Mutations in a minibinder against a DUF4926 domain-containing protein

A phenylalanine on a strand of the target, ringed by side chains from two binder helices, was the most distinctive residue of this site. The target was a DUF4926 domain-containing protein from Pseudomonadota, and the binder was a helical miniprotein of 78 residues. All structures and outcomes here were computed predictions, untested by experiment.

Target sequence: MSSKEYKVVYSLFDVVVLIEDIPEEGLRAGMKGAIIEIYSQPVEGYEIEFCDEQGRTVSQLALSSNQFQLYK

Starting binder: SVAREFEVAMKYYIRVYQDAVGSGEPMSPEEIRNLEAALAELQEYGRENRAVLEDEQQVKVQTLISAMRKALEAAARQ

A model of the two together, with the target as the first chain:
């Protein structure tokens, strides 16, 4: 049994909040998104879909875990 | 309660989504049918519960709907 494949810092469709602006993507700190894919190679990464306040998709991109935090 | 019902529903729909796309392989006809049915159900769930879901719950629902639609669109392309 390998516990390594289930290192659950984040789960699919966890709602997250962007920590810093990403102007080239039209994203601002504080925007909410959800994790839609989790990568382990070559390094950890998370495909995140960000939404506006009406829930519409603004952008989708890969980020590392230091670029967002869990929304409670 | 709404919160418990939400957790149960999301667990089910995320599982259907992950079963369909998690391998990275093209979806089988059965997986496509299952995902189509789940999408329709989830869209109805979102409509029926819009007034009672919190913002983060609405984001989770909308994003899962978007992901399911994209997977089905990708499967329909060659």
């Amino acid at each position: 049994m390998s516990s390594k494949e289930y290192k659950v810092v984040y789960s699919l469709f966890d709602v997250v909040v962007l920590i810093e602006d990403i102007p080239e993507e039209g994203l601002r700190a504080g925007m909410k998104g959800a994790i839609i894919e989790i990568y382990s190679q070559p390094v950890e990464g998370y495909e995140i879909e960000f939404c506006d306040e009406q829930g519409r998709t603004v952008s989708q991109l890969a980020l590392s875990s230091n670029q967002f935090q869990l929304y409670k | 309660s709404v919160a418990r019902e939400f957790e149960v529903a999301m667990k089910y729909y995320i599982r259907v989504y992950q079963d369909a796309v998690g391998s990275g392989e093209p979806m089988s006809p059965e997986e496509i049918r299952n995902l189509e049915a789940a999408l329709a159900e989830l869209q109805e769930y979102g409509r029926e519960n819009r007034a009672v879901l919190e913002d983060e719950q609405q984001v989770k629902v909308q994003t899962l709907i978007s992901a399911m639609r994209k997977a089905l669109e990708a499967a329909a392309r060659q």

That phenylalanine, target Phe13, lay against binder Ile14 and Tyr17 from helix 1, and Lys60, Thr63, Leu64 and Ala67 from helix 3. Binder Glu56, Val59 and Lys60 covered target Val15. Farther along helix 3, Ser66 hydrogen-bonded to target Glu49, while Lys70 formed a salt bridge with that glutamate and a hydrogen bond to target Gln60.

Variant 1. With Ile14→Met and Lys70→Ile present, the binder's hold on the target was predicted to loosen greatly relative to the start. Ile14 had touched target Phe13, and Lys70 had bonded to target Glu49 and Gln60, which an isoleucine side chain cannot do. The variant could not be placed reliably on the target, and neither mutation could be singled out.

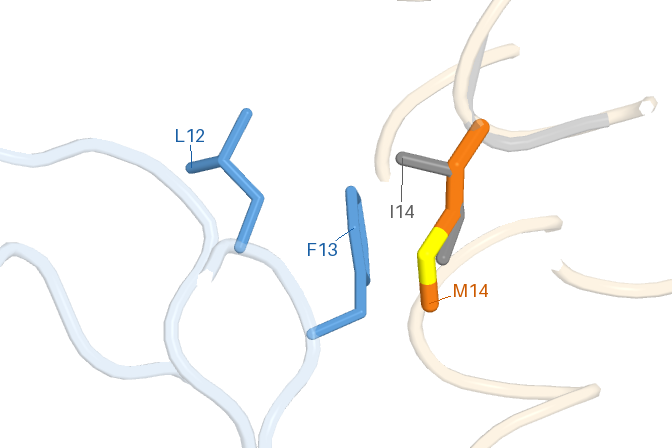
Ile14→Met, overlaid on the earlier pose, with the old side chain gray, the new one orange, and target Leu12 and Phe13 blue. Dashes in these pictures mark polar contacts in a single prediction; the description keeps to bonds found in a majority of the models.

Variant 2. The Leu64→Phe variant's predicted engagement with the target faded sharply from that of the start. Leu64, in helix 3, had rested against target Phe13. No dependable binding geometry emerged, but a rigid aromatic ring may have been too bulky for this crowded spot.

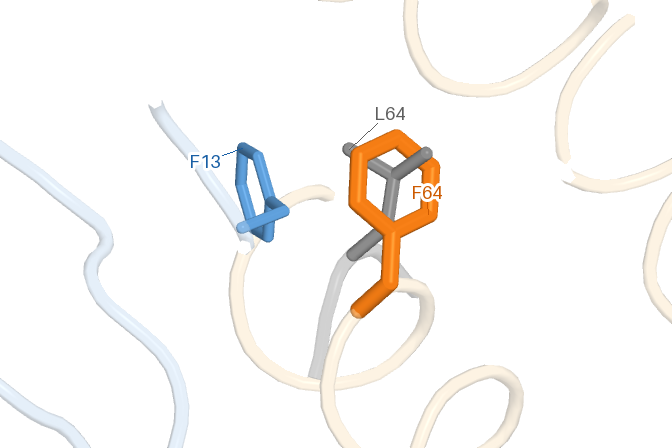
Leu64→Phe beside target Phe13, with the variant superposed on the earlier pose.

Variant 3. Carrying Val59→Leu, the binder formed a modelled interaction weaker than that of the starting design. Valine had fitted against target Val15 and Lys32 from helix 3. Leucine is also hydrophobic but longer and differently branched, so shape may have mattered, although its placement was too uncertain to show this.

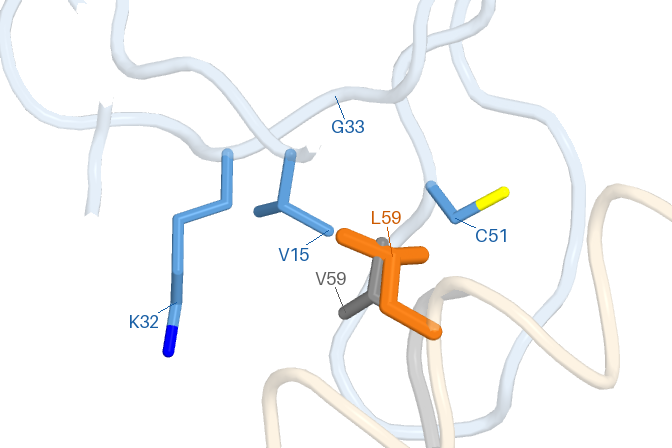
Val59→Leu with target Val15, Lys32, Gly33 and Cys51.

Variant 4. Glu56→Ile, Lys60→Ile and Lys70→Arg vs. the starting design: predicted to be weaker. All lay in helix 3, where Glu56 had touched target Val15 and Tyr71, Lys60 had lain across target Phe13 and Val15, and Lys70 had bonded to target Glu49 and Gln60. The new contacts were unresolved. Branched isoleucines may have been poor substitutes for flexible side chains, but no mutation was tested alone.

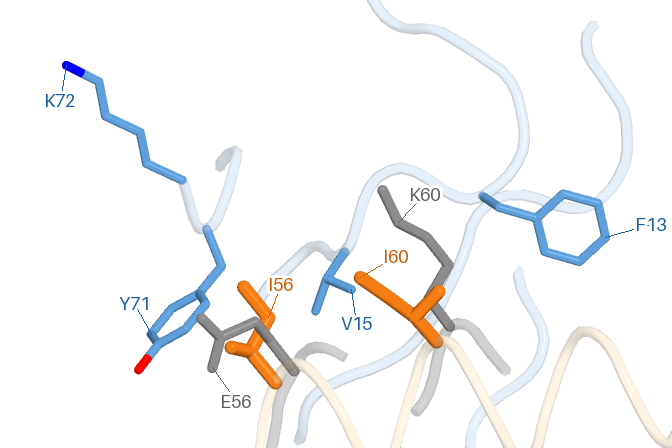
Glu56→Ile and Lys60→Ile with target Phe13, Val15, Tyr71 and Lys72.

Variant 5. In the Ala67→Arg variant, the computed interaction with the target was strengthened, making this the best design so far. Alanine had reached only target Phe13. Arginine kept that contact, extended to target Ile36, formed a salt bridge with target Glu49 and took over the hydrogen bond to target Gln60 from binder Lys70. Its hydrocarbon stem and charged tip apparently suited a place where hydrophobic surface bordered polar groups.

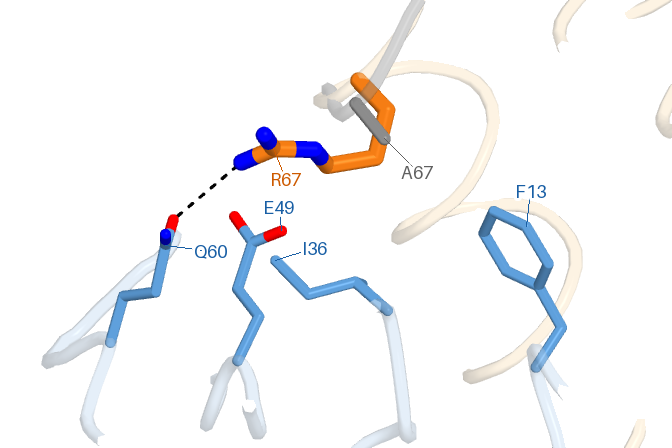
Ala67→Arg with target Phe13, Ile36, Glu49 and Gln60.

Variant 6. Once Val59→Thr was added to the Arg67 design, the binder's hold was predicted to loosen. Threonine still met target Val15 but lost valine's contact with target Lys32. The two side chains are nearly the same shape, so the likely cost was a hydroxyl where a methyl group had fitted.

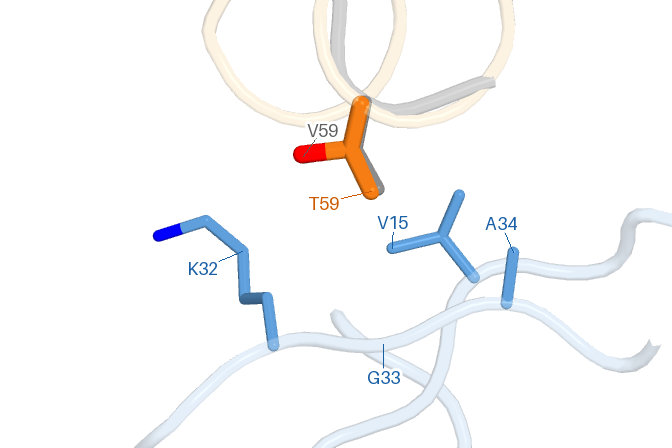
Val59→Thr among target Val15, Lys32, Gly33 and Ala34.

Variant 7. With Glu56→Lys, Val59→Ile and Arg67→Lys, predicted engagement fell far below that of the best design so far. Positions 56 and 59 kept their target partners, although binder Lys60 slipped off target Val15. Lys67 still lay against target Phe13 and Ile36 but made neither of arginine's bonds to target Glu49 and Gln60. That loss was a plausible contributor, entangled here with the other mutations.

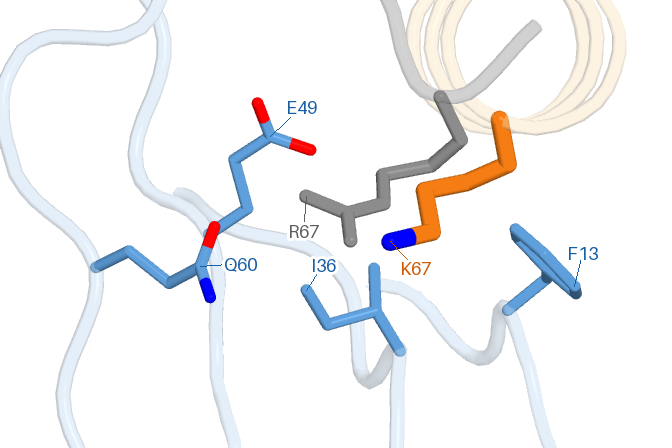
Arg67→Lys with target Phe13, Ile36, Glu49 and Gln60.

Variant 8. Carrying Lys60→Tyr, the binder formed a much weaker predicted interaction than the best design so far. The lysine had spanned target Phe13 and Val15, presumably using its slender hydrocarbon stem. A broad ring may not have fitted there, though the variant gave no trustworthy complex to inspect.

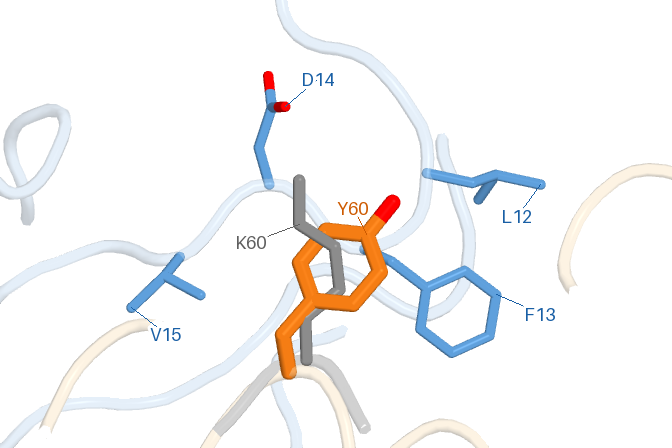
Lys60→Tyr near target Leu12, Phe13, Asp14 and Val15.

Variant 9. Arg67→Lys alone vs. the best design so far: far weaker in the prediction. Arginine had joined target Phe13, Ile36, Glu49 and Gln60, whereas the lysine variant had no well-defined position on the target. Positive charge evidently did not suffice, suggesting a need for the reach and multiple hydrogen-bond donors of arginine's guanidinium group.

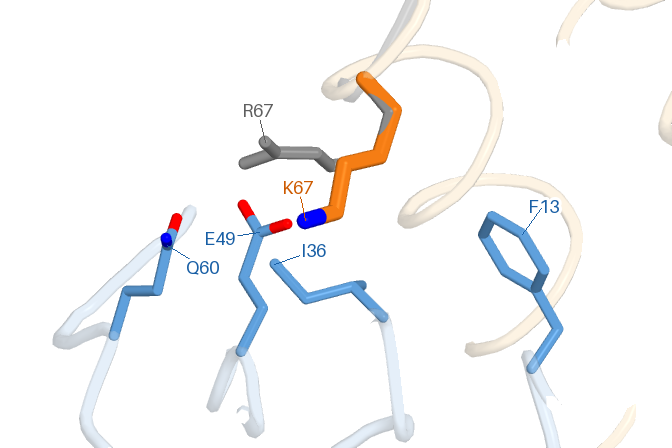
Arg67→Lys, overlaid on the earlier pose, with target Phe13, Ile36, Glu49 and Gln60.

Variant 10. In the Arg67→His variant, the modelled interaction was greatly weakened relative to the best design so far. Its contacts could not be assigned with confidence. Histidine can form hydrogen bonds, but it is shorter and mostly neutral, and probably could not reproduce arginine's links to target Glu49 and Gln60.

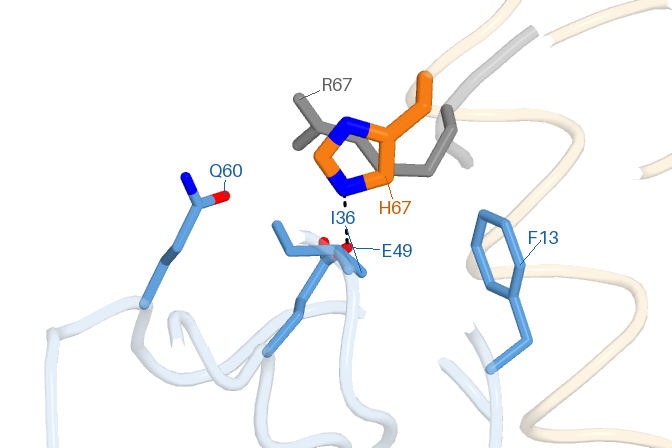
Arg67→His with target Phe13, Ile36, Glu49 and Gln60.

Variant 11. With Ile14→Ala and Gly46→Tyr present, the binder's hold was predicted to tighten, and both joined Arg67 in the best design so far. Ala14 lost steady contact with target Phe13. In helix 2, where glycine had made no lasting contact, Tyr46 hydrogen-bonded to the backbone of Glu53 in a target loop. Binder Arg50 gained a salt bridge to that glutamate, binder Gln62 settled against it, and binder Val59 reached target Gly33. Engaging the loop seemed the likelier source of the gain, though the mutations were not separated.

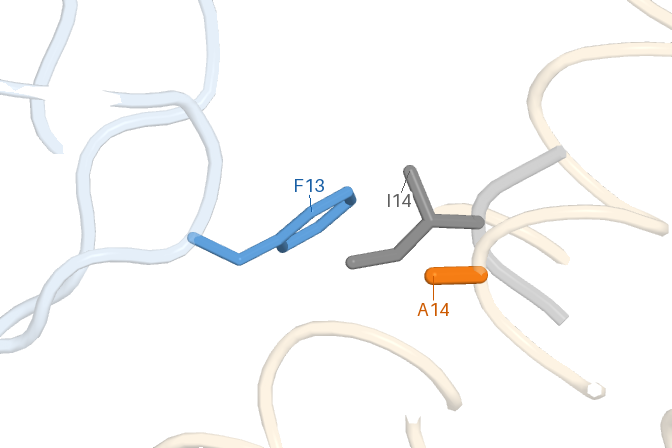
Ile14→Ala beside target Phe13.

Variant 12. The predicted engagement of the Val59→Thr and Ser66→Ala variant faded steeply against the new best design. Val59 had touched target Val15, Lys32 and Gly33, and Ser66 had by now hydrogen-bonded to both target Glu49 and Thr57. No reliable arrangement was found for the variant. Threonine had already been unfavorable alone, and removing the serine hydroxyl may have added to the cost.

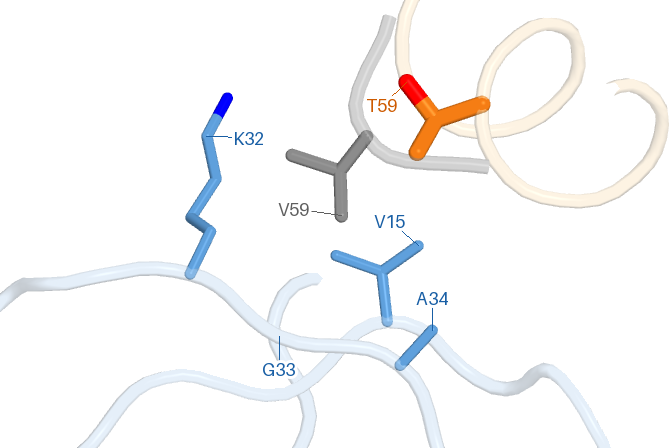
Val59→Thr with target Val15, Lys32, Gly33 and Ala34.

Variant 13. Carrying Arg69→Ala, the binder formed a computed interaction far weaker than that of the best design so far. From helix 3, Arg69 had only grazed target Gly55 and Arg56, and alanine made no persistent contact, a difference too small to explain the result. However, binder Tyr46 and Arg50 also released target Glu53, and binder Val59 left target Gly33. Arg69 may have helped indirectly to keep the loop engaged.

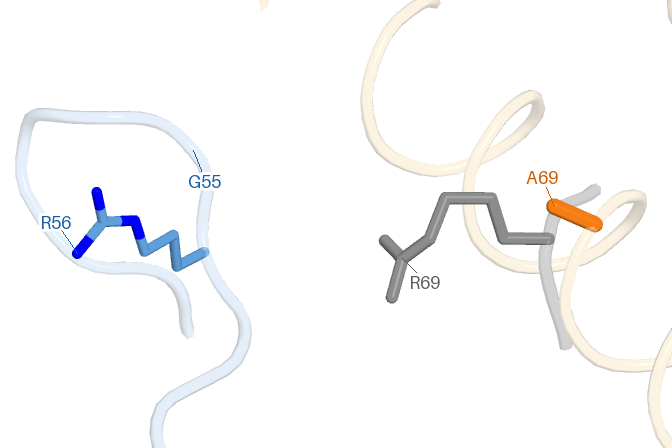
Arg69→Ala near target Gly55 and Arg56.

Variant 14. Tyr17→Ser, Leu64→Val and Arg67→Phe vs. the best design so far: predicted to be much weaker. Ser17, in helix 1, lost tyrosine's contact with target Phe13, while Val64 still reached the ring. Phe67 covered target Phe13 and Ile36 but could not bond to target Glu49 or Gln60, although binder Lys70 regained the latter. The losses at positions 17 and 67 could both have contributed.

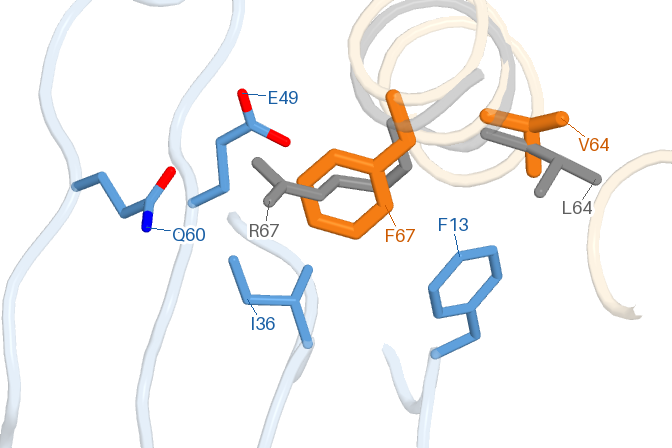
Arg67→Phe and Leu64→Val with target Phe13, Ile36, Glu49 and Gln60.

Variant 15. In the Tyr46→Lys variant, the predicted interaction was weakened compared with the best design so far. Lysine preserved the hydrogen bond to the backbone of target Glu53, but binder Arg50 lost its salt bridge to that residue. The tyrosine ring may have helped position Arg50, or a second positive charge one helical turn away may have displaced it.

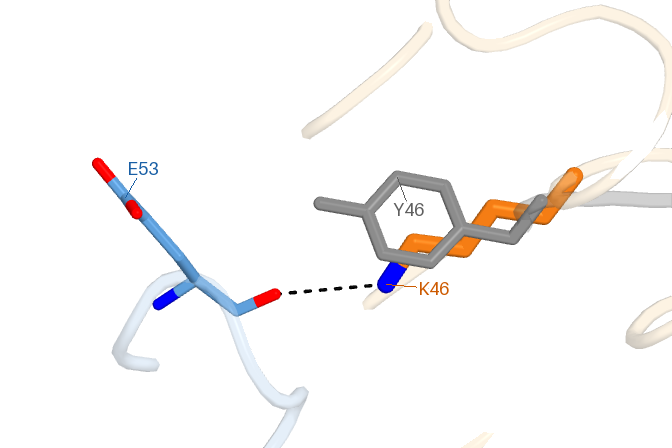
Tyr46→Lys beside target Glu53.

Variant 16. Given Asp55→Glu and Arg67→Met, the binder's hold was expected to be far looser than in the best design so far. Asp55, in helix 3, had touched target Tyr71; glutamate hydrogen-bonded to it and formed a salt bridge with target Lys32. Met67 retained only arginine's nonpolar contacts, with target Phe13 and Ile36. Binder Lys70 picked up contacts with target Thr57 and Gln60, but binder Tyr17 and Leu64 left target Phe13, and binder Val59 left target Lys32. The new bonds apparently could not offset the losses.

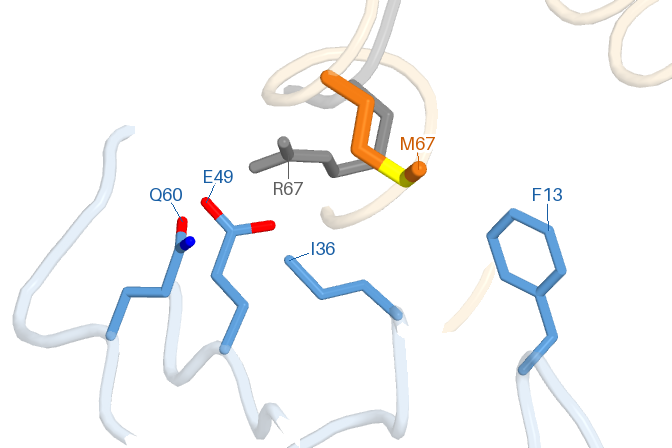
Arg67→Met with target Phe13, Ile36, Glu49 and Gln60.

Variant 17. With Asp55→Leu, Leu64→Val and Lys70→His, modelled engagement intensified, and all three were carried into the best design so far. Leu55 kept the contact with target Tyr71 and added target Lys32, which binder Val59 ceased to touch. Val64 stayed against target Phe13, and His70 lost lysine's hydrogen bond to target Thr57 without finding a steady partner. Leucine plausibly suited the tyrosine ring and lysine stem, but its share of the gain was not isolated.

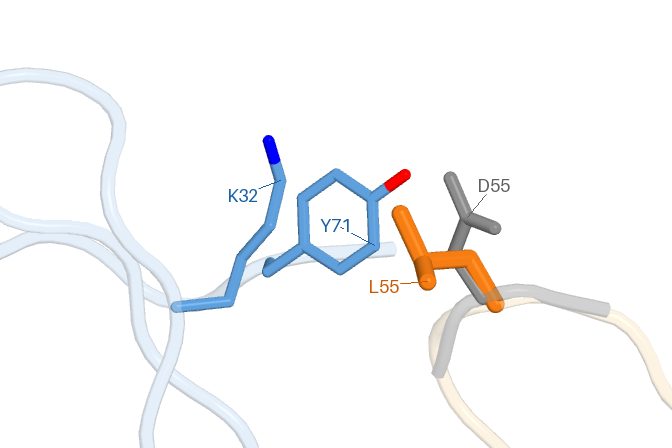
Asp55→Leu with target Lys32 and Tyr71.

Variant 18. Carrying Arg67→Val, the binder formed a predicted interaction much weaker than that of the best design so far. The complex was too uncertain to read. A short, nonpolar valine could offer nothing like arginine's bonds to target Glu49 and Gln60, which probably accounted for much of the loss.

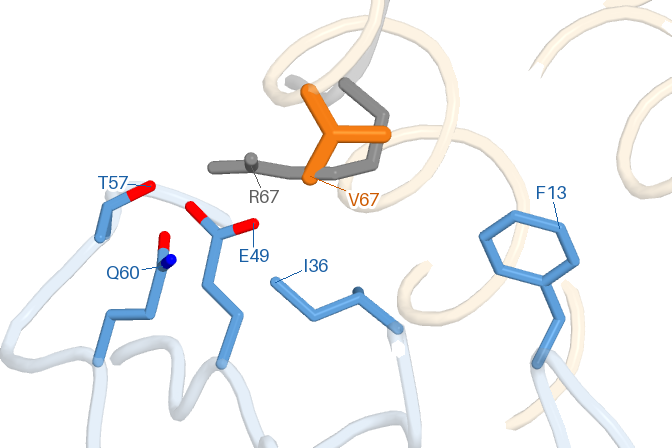
Arg67→Val with target Phe13, Ile36, Glu49, Thr57 and Gln60.

Variant 19. In the Ala14→Ile variant, the computed interaction was strengthened over the best design so far, and this return to the starting residue was kept. Ala14 had by then come into contact with target Phe13, and isoleucine touched the same ring, probably covering it more fully. This suggested that variant 11 had gained in spite of its alanine.

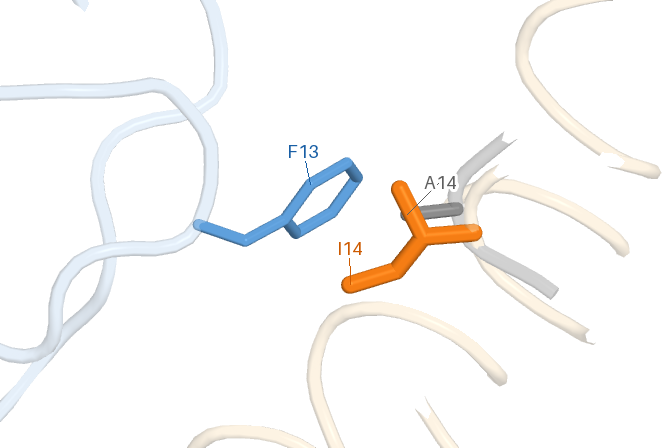
Ala14→Ile beside target Phe13.

Variant 19 was the best design overall, with predicted binding far better than that of the start. It differed by Gly46→Tyr, Asp55→Leu, Leu64→Val, Ala67→Arg and Lys70→His. In its confidently modelled interface, binder Val59 again touched target Lys32, and binder His70 hydrogen-bonded to target Thr57. Binder Arg69 bonded to the backbone of target Gly55, despite the like charge of target Arg56 nearby.

Final binder: SVAREFEVAMKYYIRVYQDAVGSGEPMSPEEIRNLEAALAELQEYYRENRAVLELEQQVKVQTVISRMRHALEAAARQ

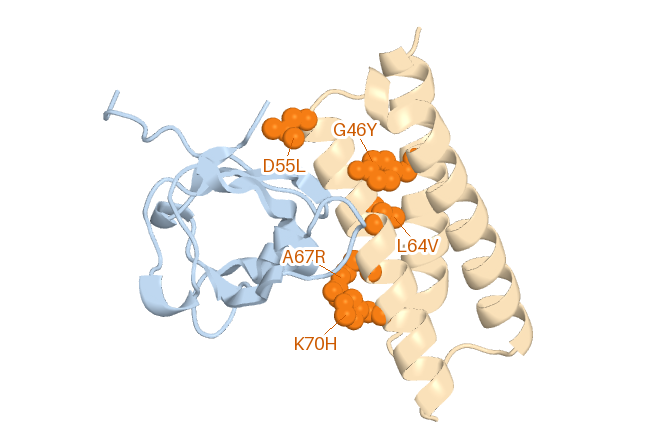
The whole final complex, with the target pale blue, the binder pale orange, and side chains that differ from the start as orange spheres.

For this target, the predictions favored a close-fitting collar around Phe13, built from binder Ile14, Tyr17, Thr63, Val64 and the stem of Lys60. Their clearest preference was arginine at binder position 67, which lay against target Phe13 and Ile36 while bonding to target Glu49 and Gln60, with binder Ser66 adding hydrogen bonds alongside. Over target Val15, Lys32 and Tyr71, the favored design placed aliphatic side chains: valine at 59 and, on less direct evidence, leucine at 55. At the target loop bearing Glu53 and Gly55, the predictions favored tyrosine at 46 and arginine at 69, accompanied by the salt bridge from binder Arg50.

They argued against aromatic rings at binder positions 60 and 64, leucine or threonine at 59, lysine at 46, and trimming Arg69 to alanine merely because its contacts looked slight. Every variant that replaced Arg67 was predicted to bind far more weakly, even when the positive charge was kept.